User: The target is a (2Fe-2S) ferredoxin domain-containing protein from Oscillochloridaceae.

Target sequence: MGKRDRERGPSIEQVARNGQPCIAVCGGKHCLRAGGGMIQQAAEAAVQEAGLTQAVTVVQTRCQDFCDDGPVLTLVPGMYPYLRLCPVSTRQIVLEHVRDGRPVLEKLHRRMRKRLARKLDLD

Starting nanobody, numbered sequentially along the chain: QLQLVESGGGLVQPGGSLRLSCEASGFIVDFSVMGWYRQAPGKQRELVAYITSAGSTNYADSVKGRFTISRDNAKNTVYLQMNSLRPEDTAIYYCAKAPGSDMPDSELYWGKGTPVTVSS

Predicted structure:
């Protein structure tokens, strides 16, 4: 029987299949060492501040494969990875992207930033 | 610049169906609280349906079971599927975006509207 000692909580793939909106905070070893617990707390506080506690869930996932760019969270649905976070930028993401629909481009993964440019250029 | 553009309205016979579309620009609809309102001539604008940031849907009693609101994040678009249409559904239909976490009556962002006429 194989073991998975480092696996705690759902994978980002499992969260995505659930279909419910969530803020998926990376709980991989490197992300936690970089301050992932503080990011989870900041996201939870921002969700309360924005009045979103019944609309979106903050969850901790297994490693999301952005280990050098921690702390990381990914917004679901849409799969928006946000990198190199601090509590201030985490609050900004919740208020601007989750509540108001405006991505915080400077913290967004470069590939997703490029993908979104077309949607935002329509304005 | 936030814009909402409705389409899909028209003339339809009672019992018919229409699908309204609301294409958004300047923001991402993925987590937005979006809704449909309607206004018949000489009447106040009224809420028809809304979809929350979590994807939960809410409907006015007069349309429950006949109308379905949905969101297509890839197209940045919100839909209102209207089935079993009745003459009293005749109105201009407006797409709306809430500025925050719920659908209050004030400070909504509005589209220009799309007219729907249900008549034999």
């Amino acid at each position: 029987m194989g073991k998975r000692d480092r696996e705690r909580g759902p994978s980002i793939e499992q969260v995505a299949r659930n279909g419910q909106p969530c803020i998926a905070v990376c709980g991989g070893k490197h992300c936690l060492r970089a301050g992932g617990g503080m990011i989870q707390q900041a996201a939870e506080a921002a969700v309360q501040e924005a009045g979103l506690t019944q609309a979106v869930t903050v969850v901790q996932t297994r490693c999301q494969d952005f280990c050098d760019d921690g702390p990381v969270l990914t917004l679901v649905p849409g799969m928006y990875p946000y990198l190199r976070l601090c509590p201030v930028s985490t609050r900004q993401i919740v208020l601007e992207h989750v509540r108001d629909g405006r991505p915080v481009l400077e913290k967004l993964h470069r590939r997703m930033r490029k993908r979104l440019a077309r949607k935002l250029d329509l304005d | 610049q936030l814009q909402l553009v409705e389409s899909g309205g028209g003339l339809v016979q009672p019992g018919g169906s229409l699908r309204l579309s609301c294409e958004a620009s300047g923001f991402i609809v993925d987590f937005s609280v979006m809704g449909w309102y309607r206004q018949a001539p000489g009447k106040q604008r009224e809420l028809v349906a809304y979809i929350t940031s979590a994807g939960s849907t809410n409907y006015a009693d007069s349309v429950k079971g006949r109308f379905t609101i949905s969101r297509d994040n890839a197209k940045n678009t919100v839909y209102l599927q209207m089935n079993s249409l009745r003459p009293e559904d005749t109105a201009i239909y407006y797409c709306a975006k809430a500025p925050g976490s719920d659908m209050p009556d004030s400070e909504l962002y509005w589209g220009k509207g799309t007219p729907v006429t249900v008549s034999s």

All structures and binding outcomes here are computed predictions, not laboratory measurements.

The first step is F31I, in the binder's CDR1. How does it fare?

Expert: F31I ranks lower than the start, which remains the working design. Binder Phe31 rests on a hydrophobic patch made of target Pro21, Leu75, Val76, Pro77 and Val98, whereas the isoleucine variant has no reliable placement. Both side chains are nonpolar, so isoleucine's shape may be the difficulty.

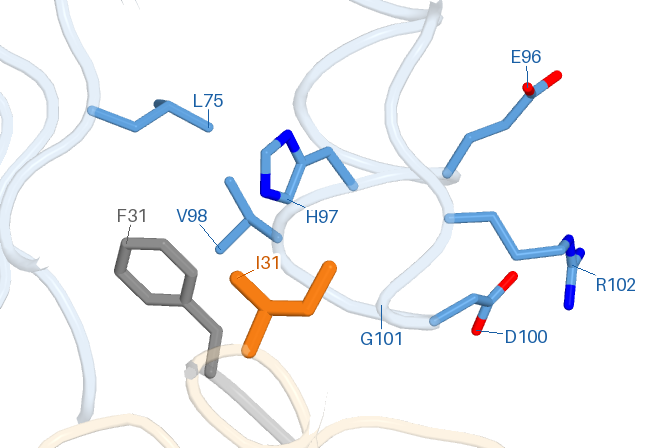
F31I is overlaid on the earlier pose near target Leu75 and Val98, with the old side chain gray, the new one orange and target residues blue. Dashes in these pictures mark polar contacts in a single prediction; the text follows the consensus of the predictions, so the two can differ.

User: What about G100E, in CDR3?

Expert: It ranks worse. Binder Gly100 only grazes target Arg99, and with glutamate the binding arrangement becomes uncertain. So faint a contact explains little, though the loop may need glycine's flexibility.

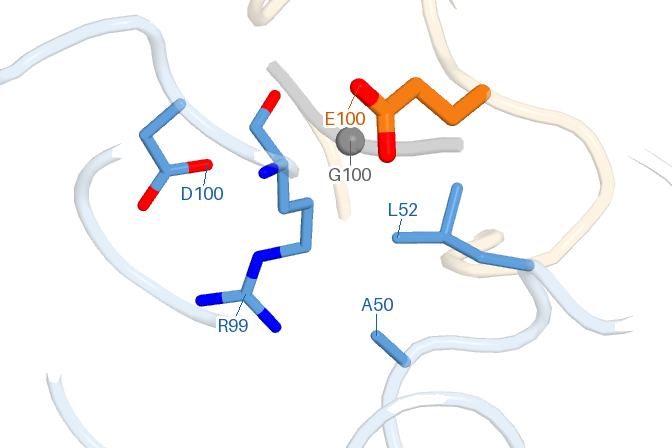
G100E is overlaid on the earlier pose beside target Arg99 and Asp100.

User: And D30S, F31Y and S53L together?

Expert: The combination ranks lower. In the working design, Asp30 hydrogen-bonds to target Tyr80, Phe31 covers the hydrophobic patch, and Ser53 in CDR2 brushes target Pro21 and Ala55. The variant cannot be placed with confidence. Losing the carboxylate or bringing a hydroxyl onto a nonpolar surface could each be costly, but their effects are not separated.

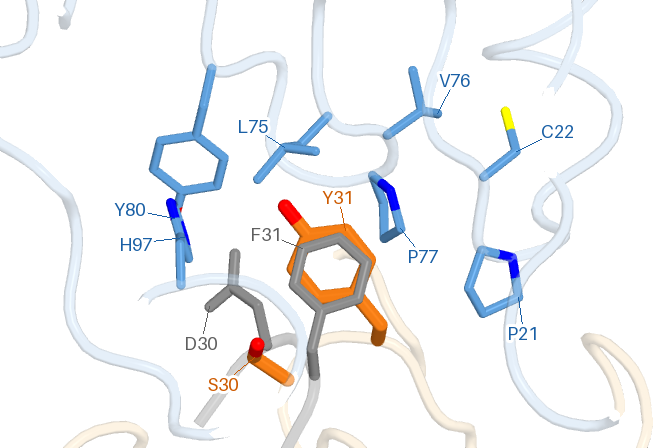
F31Y and D30S appear with target Leu75, Pro77 and Tyr80.

User: What does I28N do in CDR1?

Expert: This substitution ranks worse. Binder Ile28 makes a main-chain hydrogen bond with target Gly101 and lies against target Pro103, Lys119 and Leu120. Asparagine yields no dependable complex, plausibly because its polar amide is a poor partner for that largely nonpolar surface.

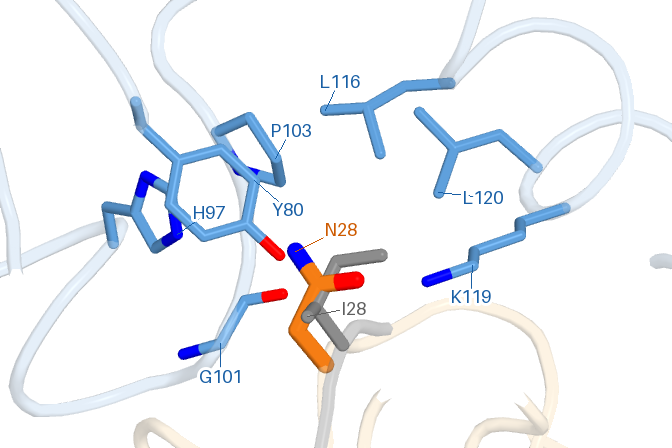
I28N is laid onto the earlier pose among target Gly101, Pro103 and Leu120.

User: Next comes F31L with K97Y and G100Q.

Expert: Together they rank lower. Binder Phe31 sits on the hydrophobic patch, while Lys97 and Gly100 in CDR3 only skim target Asp100 and Arg99, respectively. The new contacts are too uncertain to read, and no single substitution can be blamed.

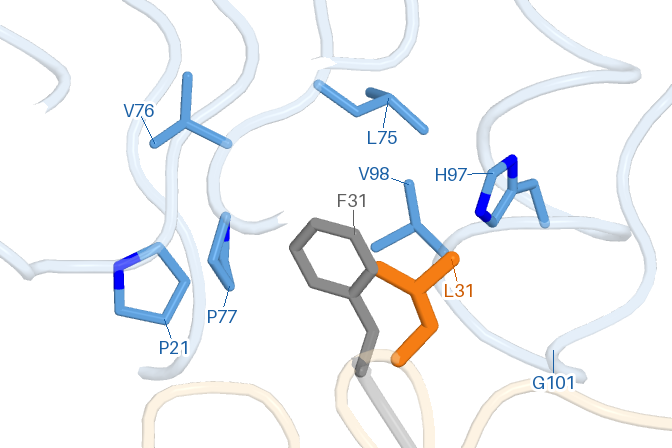
F31L is laid onto the earlier pose near target Leu75, Val76 and Pro77.

User: How does F31T compare?

Expert: Threonine ranks worse than phenylalanine. The ring's contacts around target Leu75 and Pro77 give way to an unresolved arrangement. Threonine is short, partly polar and, like isoleucine, branched next to the backbone, so it probably covers this patch poorly.

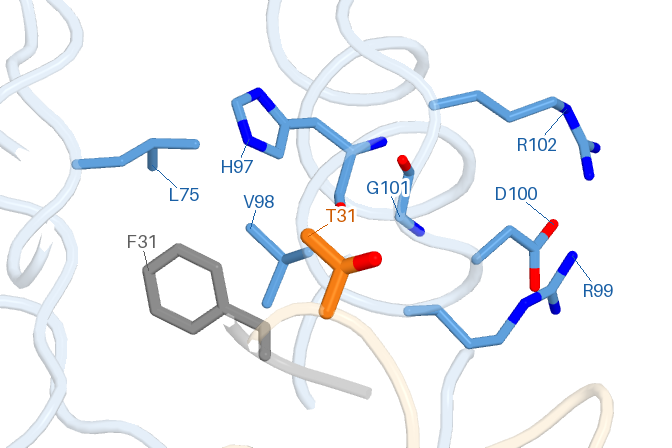
F31T is superimposed on the earlier pose by target Leu75, His97 and Val98.

User: What happens with I28P, F31M and G100Q?

Expert: That set ranks lower. It alters the binder residues facing target Pro103, Leu75 and Arg99, and no clear binding mode emerges. Proline restricts the backbone and lacks an amide hydrogen, which might disturb the pairing with target Gly101, but the other substitutions could matter as much.

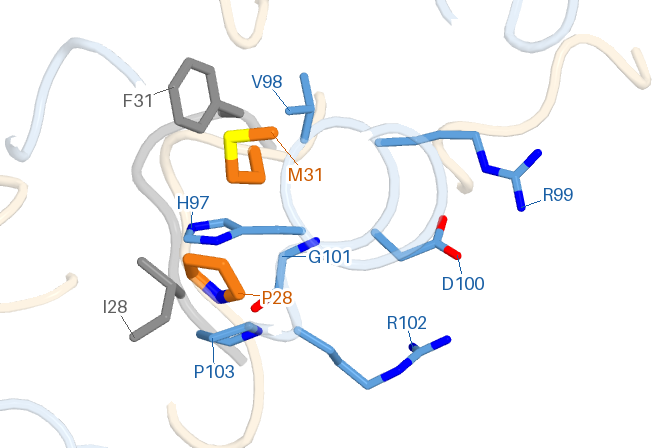
F31M and I28P are superimposed on the earlier pose near target Val98, Gly101 and Pro103.

User: And A54F, in CDR2?

Expert: A54F ranks worse, so the start is still the working design. Binder Ala54 tucks its methyl group against target Pro21 and Ala55. With phenylalanine the placement is unreliable, suggesting that there is little room for a ring.

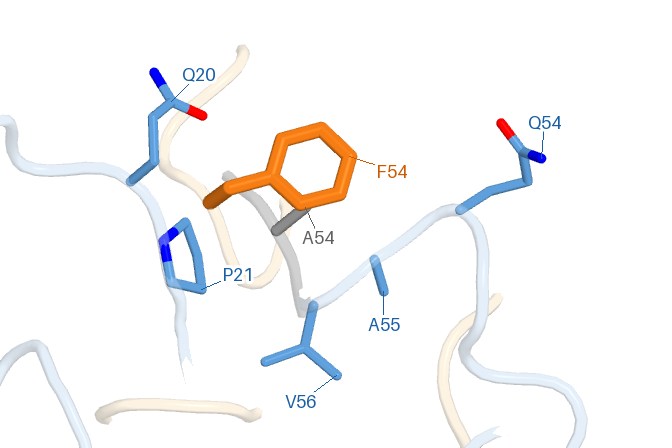
A54F is shown with target Pro21, Gln54 and Ala55.

User: What about I28L, S53I and P99R?

Expert: This variant ranks higher, and all three substitutions enter the working design. Binder Leu28 keeps the main-chain bond to target Gly101 and the contacts with Pro103 and Leu120, and reaches Tyr80 and Leu116 in place of Lys119. Binder Ile53 settles against target Pro21 and Pro77, where serine made only glancing contact, while binder Phe31 leaves Pro21.

In CDR3, Pro99 hardly met the target. Binder Arg99 forms a salt bridge with target Asp100 and lies along the target's own Arg99 despite their like charges. Binder Lys97 also gains a hydrogen bond to the backbone of target Asp100. Fuller nonpolar coverage and the charge pair are both plausible contributors, but the credit belongs to the set.

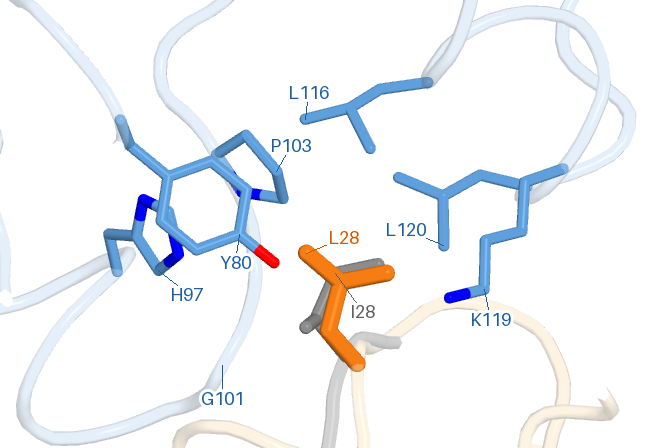
I28L appears among target Tyr80, Pro103, Leu116 and Leu120.

User: How does V29L fare in CDR1?

Expert: It ranks better and is carried forward. Neither valine nor leucine makes lasting contact with the target here. Elsewhere, binder Phe31 picks up target Val56 and binder Ser101 gains a hydrogen bond to the backbone of target Gly51, while binder Lys97 loses its bond to target Asp100. The benefit is presumably indirect, perhaps through how the loops sit.

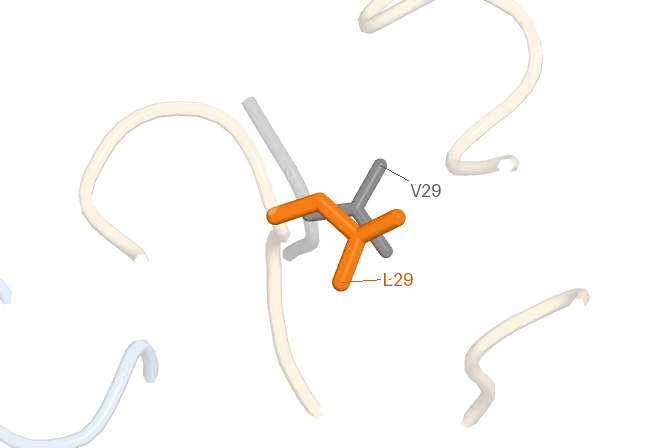
V29L is shown with no target residue near enough to draw.

User: What does F31L do alone in this working design?

Expert: Leucine ranks higher and is kept. Binder Phe31 touched target Val56, Leu75, Val76, Pro77 and Val98, while Leu31 retains just Leu75 and Pro77, so the contacts alone don't explain the gain. Leucine branches farther from the backbone than isoleucine or threonine and may fit more comfortably than a rigid ring. Its earlier appearance came with K97Y and G100Q on the starting design, so either those companions or the background could account for the difference.

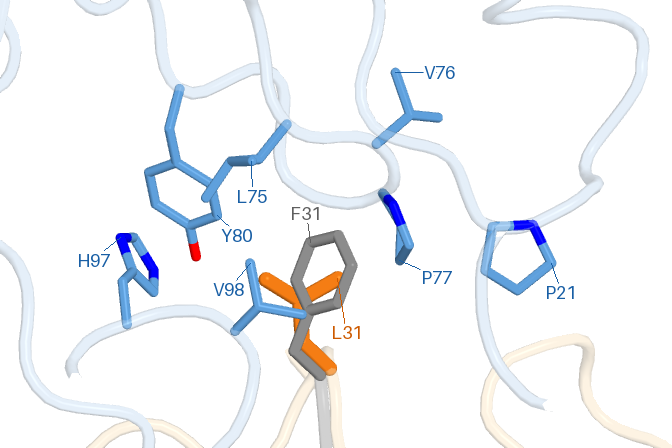
F31L is shown beside target Leu75, Val76, Pro77 and Val98.

User: And S101V, in CDR3?

Expert: S101V ranks far lower. Binder Ser101 hydrogen-bonds to the backbone of target Gly51, Gln54 and Ala55, including a link between the two main chains at Gly51, and nestles against Gln54. The valine variant has no trustworthy placement. Valine lacks the hydroxyl and adds bulk, which likely disrupts this close polar fit.

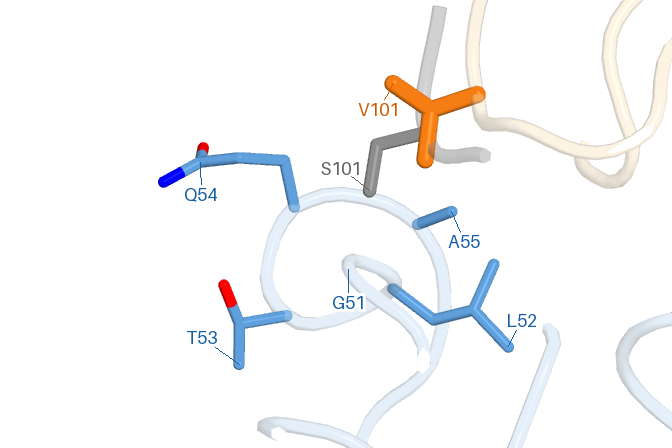
S101V appears beside target Gly51, Gln54 and Ala55.

User: What if L28I restores the starting residue?

Expert: The reversal ranks worse, so leucine stays. Binder Leu28 now contacts target Tyr80, Pro103, Leu116, Lys119 and Leu120. Isoleucine preserves the bond to target Gly101 but otherwise reaches only Pro103 and Leu120. A new hydrogen bond from binder Ser101 to the backbone of target Thr53 apparently doesn't compensate. Because the two side chains are isomers, this step points to shape and reach as leucine's advantage.

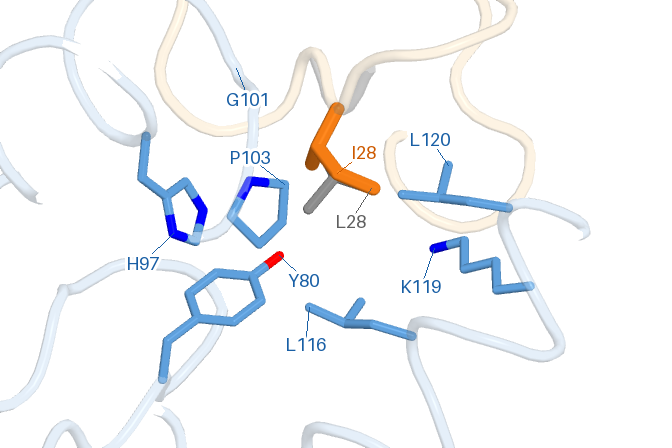
L28I is shown with target Tyr80, Pro103, Leu116 and Leu120.

User: How about K97E?

Expert: It ranks much worse. In the working design, Lys97 donates a hydrogen bond to the backbone of target Arg99 and leans on target Asp100. With glutamate, the complex is no longer well defined. A carboxylate cannot donate that bond and would probably be repelled by the aspartate.

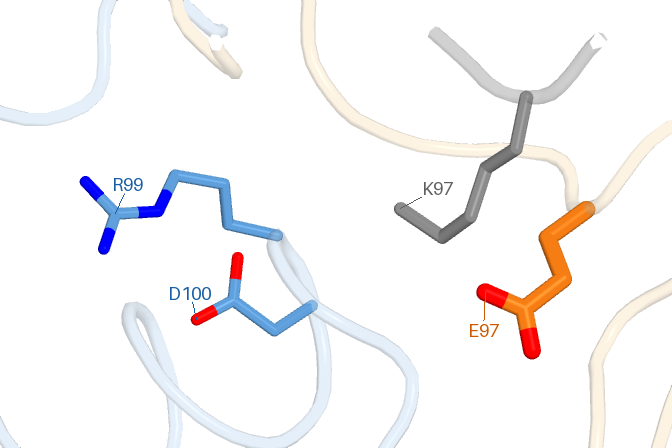
K97E appears next to target Arg99 and Asp100.

User: What comes of combining L28E, K97Y and R99N?

Expert: The trio ranks far lower. It puts a charge where binder Leu28 met nonpolar side chains, and removes both the lysine that bonded to the target backbone and the arginine that paired with target Asp100. No convincing arrangement is predicted. Each substitution could hurt, but their shares are unknown.

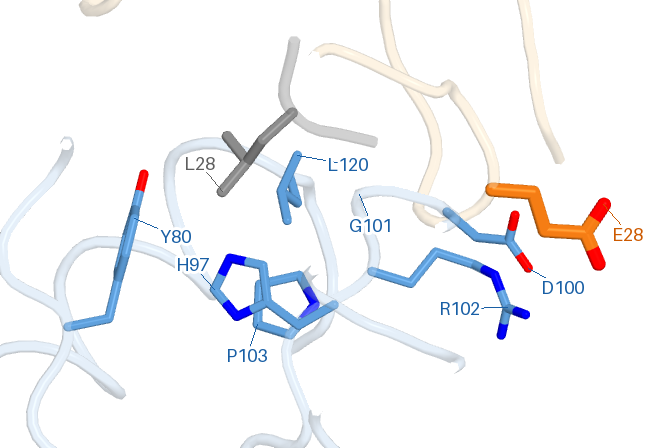
L28E is overlaid on the earlier pose near target Tyr80, Pro103 and Leu120.

User: And R99H?

Expert: Histidine ranks much lower than arginine. It still lies against target Arg99 and avoids the like-charge pairing, but the salt bridge to target Asp100 disappears. Binder Ser101 also loses its bonds to the backbone of target Gln54 and Ala55. Histidine is shorter and mostly neutral, so the result suggests that arginine's charge pair outweighs the nearby repulsion and may help position CDR3.

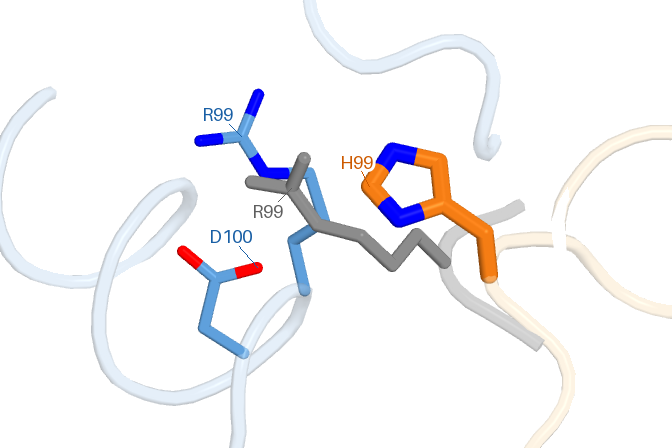
R99H is shown alongside target Arg99 and Asp100.

User: What does L28T do?

Expert: It ranks far worse and is not kept. Binder Thr28 retains target Tyr80, Pro103, Leu116 and the main-chain bond to Gly101, and adds hydrogen bonds to target His97 and the Gly101 backbone, but it no longer reaches Lys119 or Leu120. Binder Leu31 gains contact with target Tyr80 and His97. Meanwhile, binder Ile53 leaves target Ala55, binder Lys97 loses its bond to target Arg99, and binder Ser101 loses its main-chain pairing with target Gly51. The new polar contacts seem a poor trade for leucine's reach and the fit of the other loops.

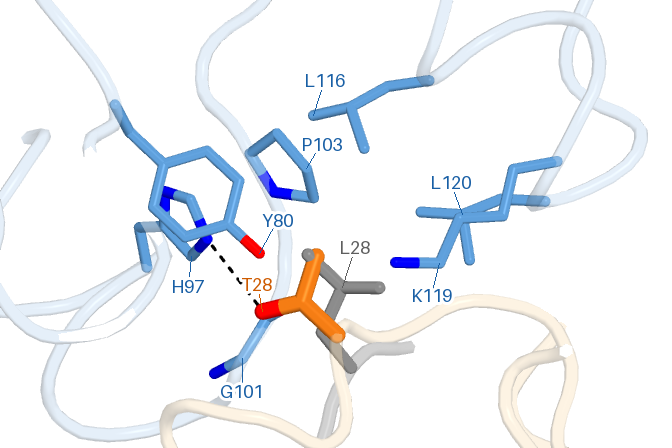
L28T appears among target Tyr80, His97, Gly101 and Pro103.

User: Which design ranks best overall?

Expert: The one carrying I28L, V29L, F31L, S53I and P99R ranks far higher than the start, and its interface is predicted with confidence.

Its sequence is: QLQLVESGGGLVQPGGSLRLSCEASGFLLDLSVMGWYRQAPGKQRELVAYITIAGSTNYADSVKGRFTISRDNAKNTVYLQMNSLRPEDTAIYYCAKARGSDMPDSELYWGKGTPVTVSS

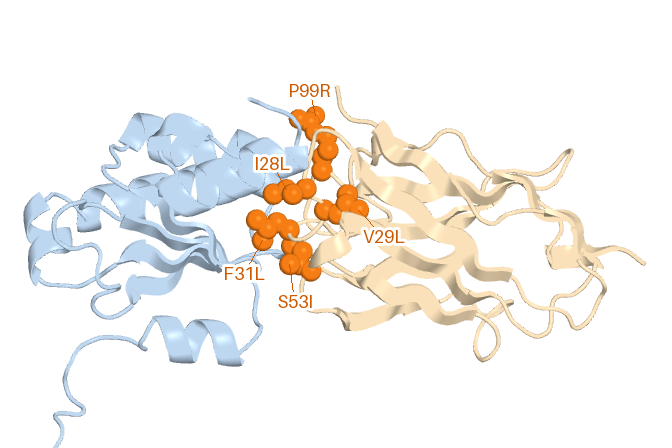
The whole final complex shows the target in pale blue and the binder in pale orange, with side chains that differ from the start as orange spheres.

User: What does this target want from a binder?

Expert: The predictions favor well-shaped nonpolar side chains in CDR1 and CDR2. Leucine suits binder position 28, spanning target Tyr80, Pro103, Leu116, Lys119 and Leu120 while its backbone pairs with Gly101. In the later background, leucine is also favored at 31, against target Leu75 and Pro77, and at 29, apparently indirectly. Binder Ile53 and the small Ala54 cover target Pro21, and binder Asp30 hydrogen-bonds to target Tyr80, although positions 30 and 53 are never varied alone.

In CDR3, the predictions favor the positive charges of Lys97 and Arg99 around target Asp100, and the small hydroxyl side chain of Ser101 against the target backbone at Gly51, Gln54 and Ala55.

They disfavor polar residues or branching next to the backbone at binder position 28, glutamate at 97, histidine at 99 and valine at 101. On the starting design, they also disfavor isoleucine or threonine at 31, a bulky ring at 54 and glutamate in place of Gly100.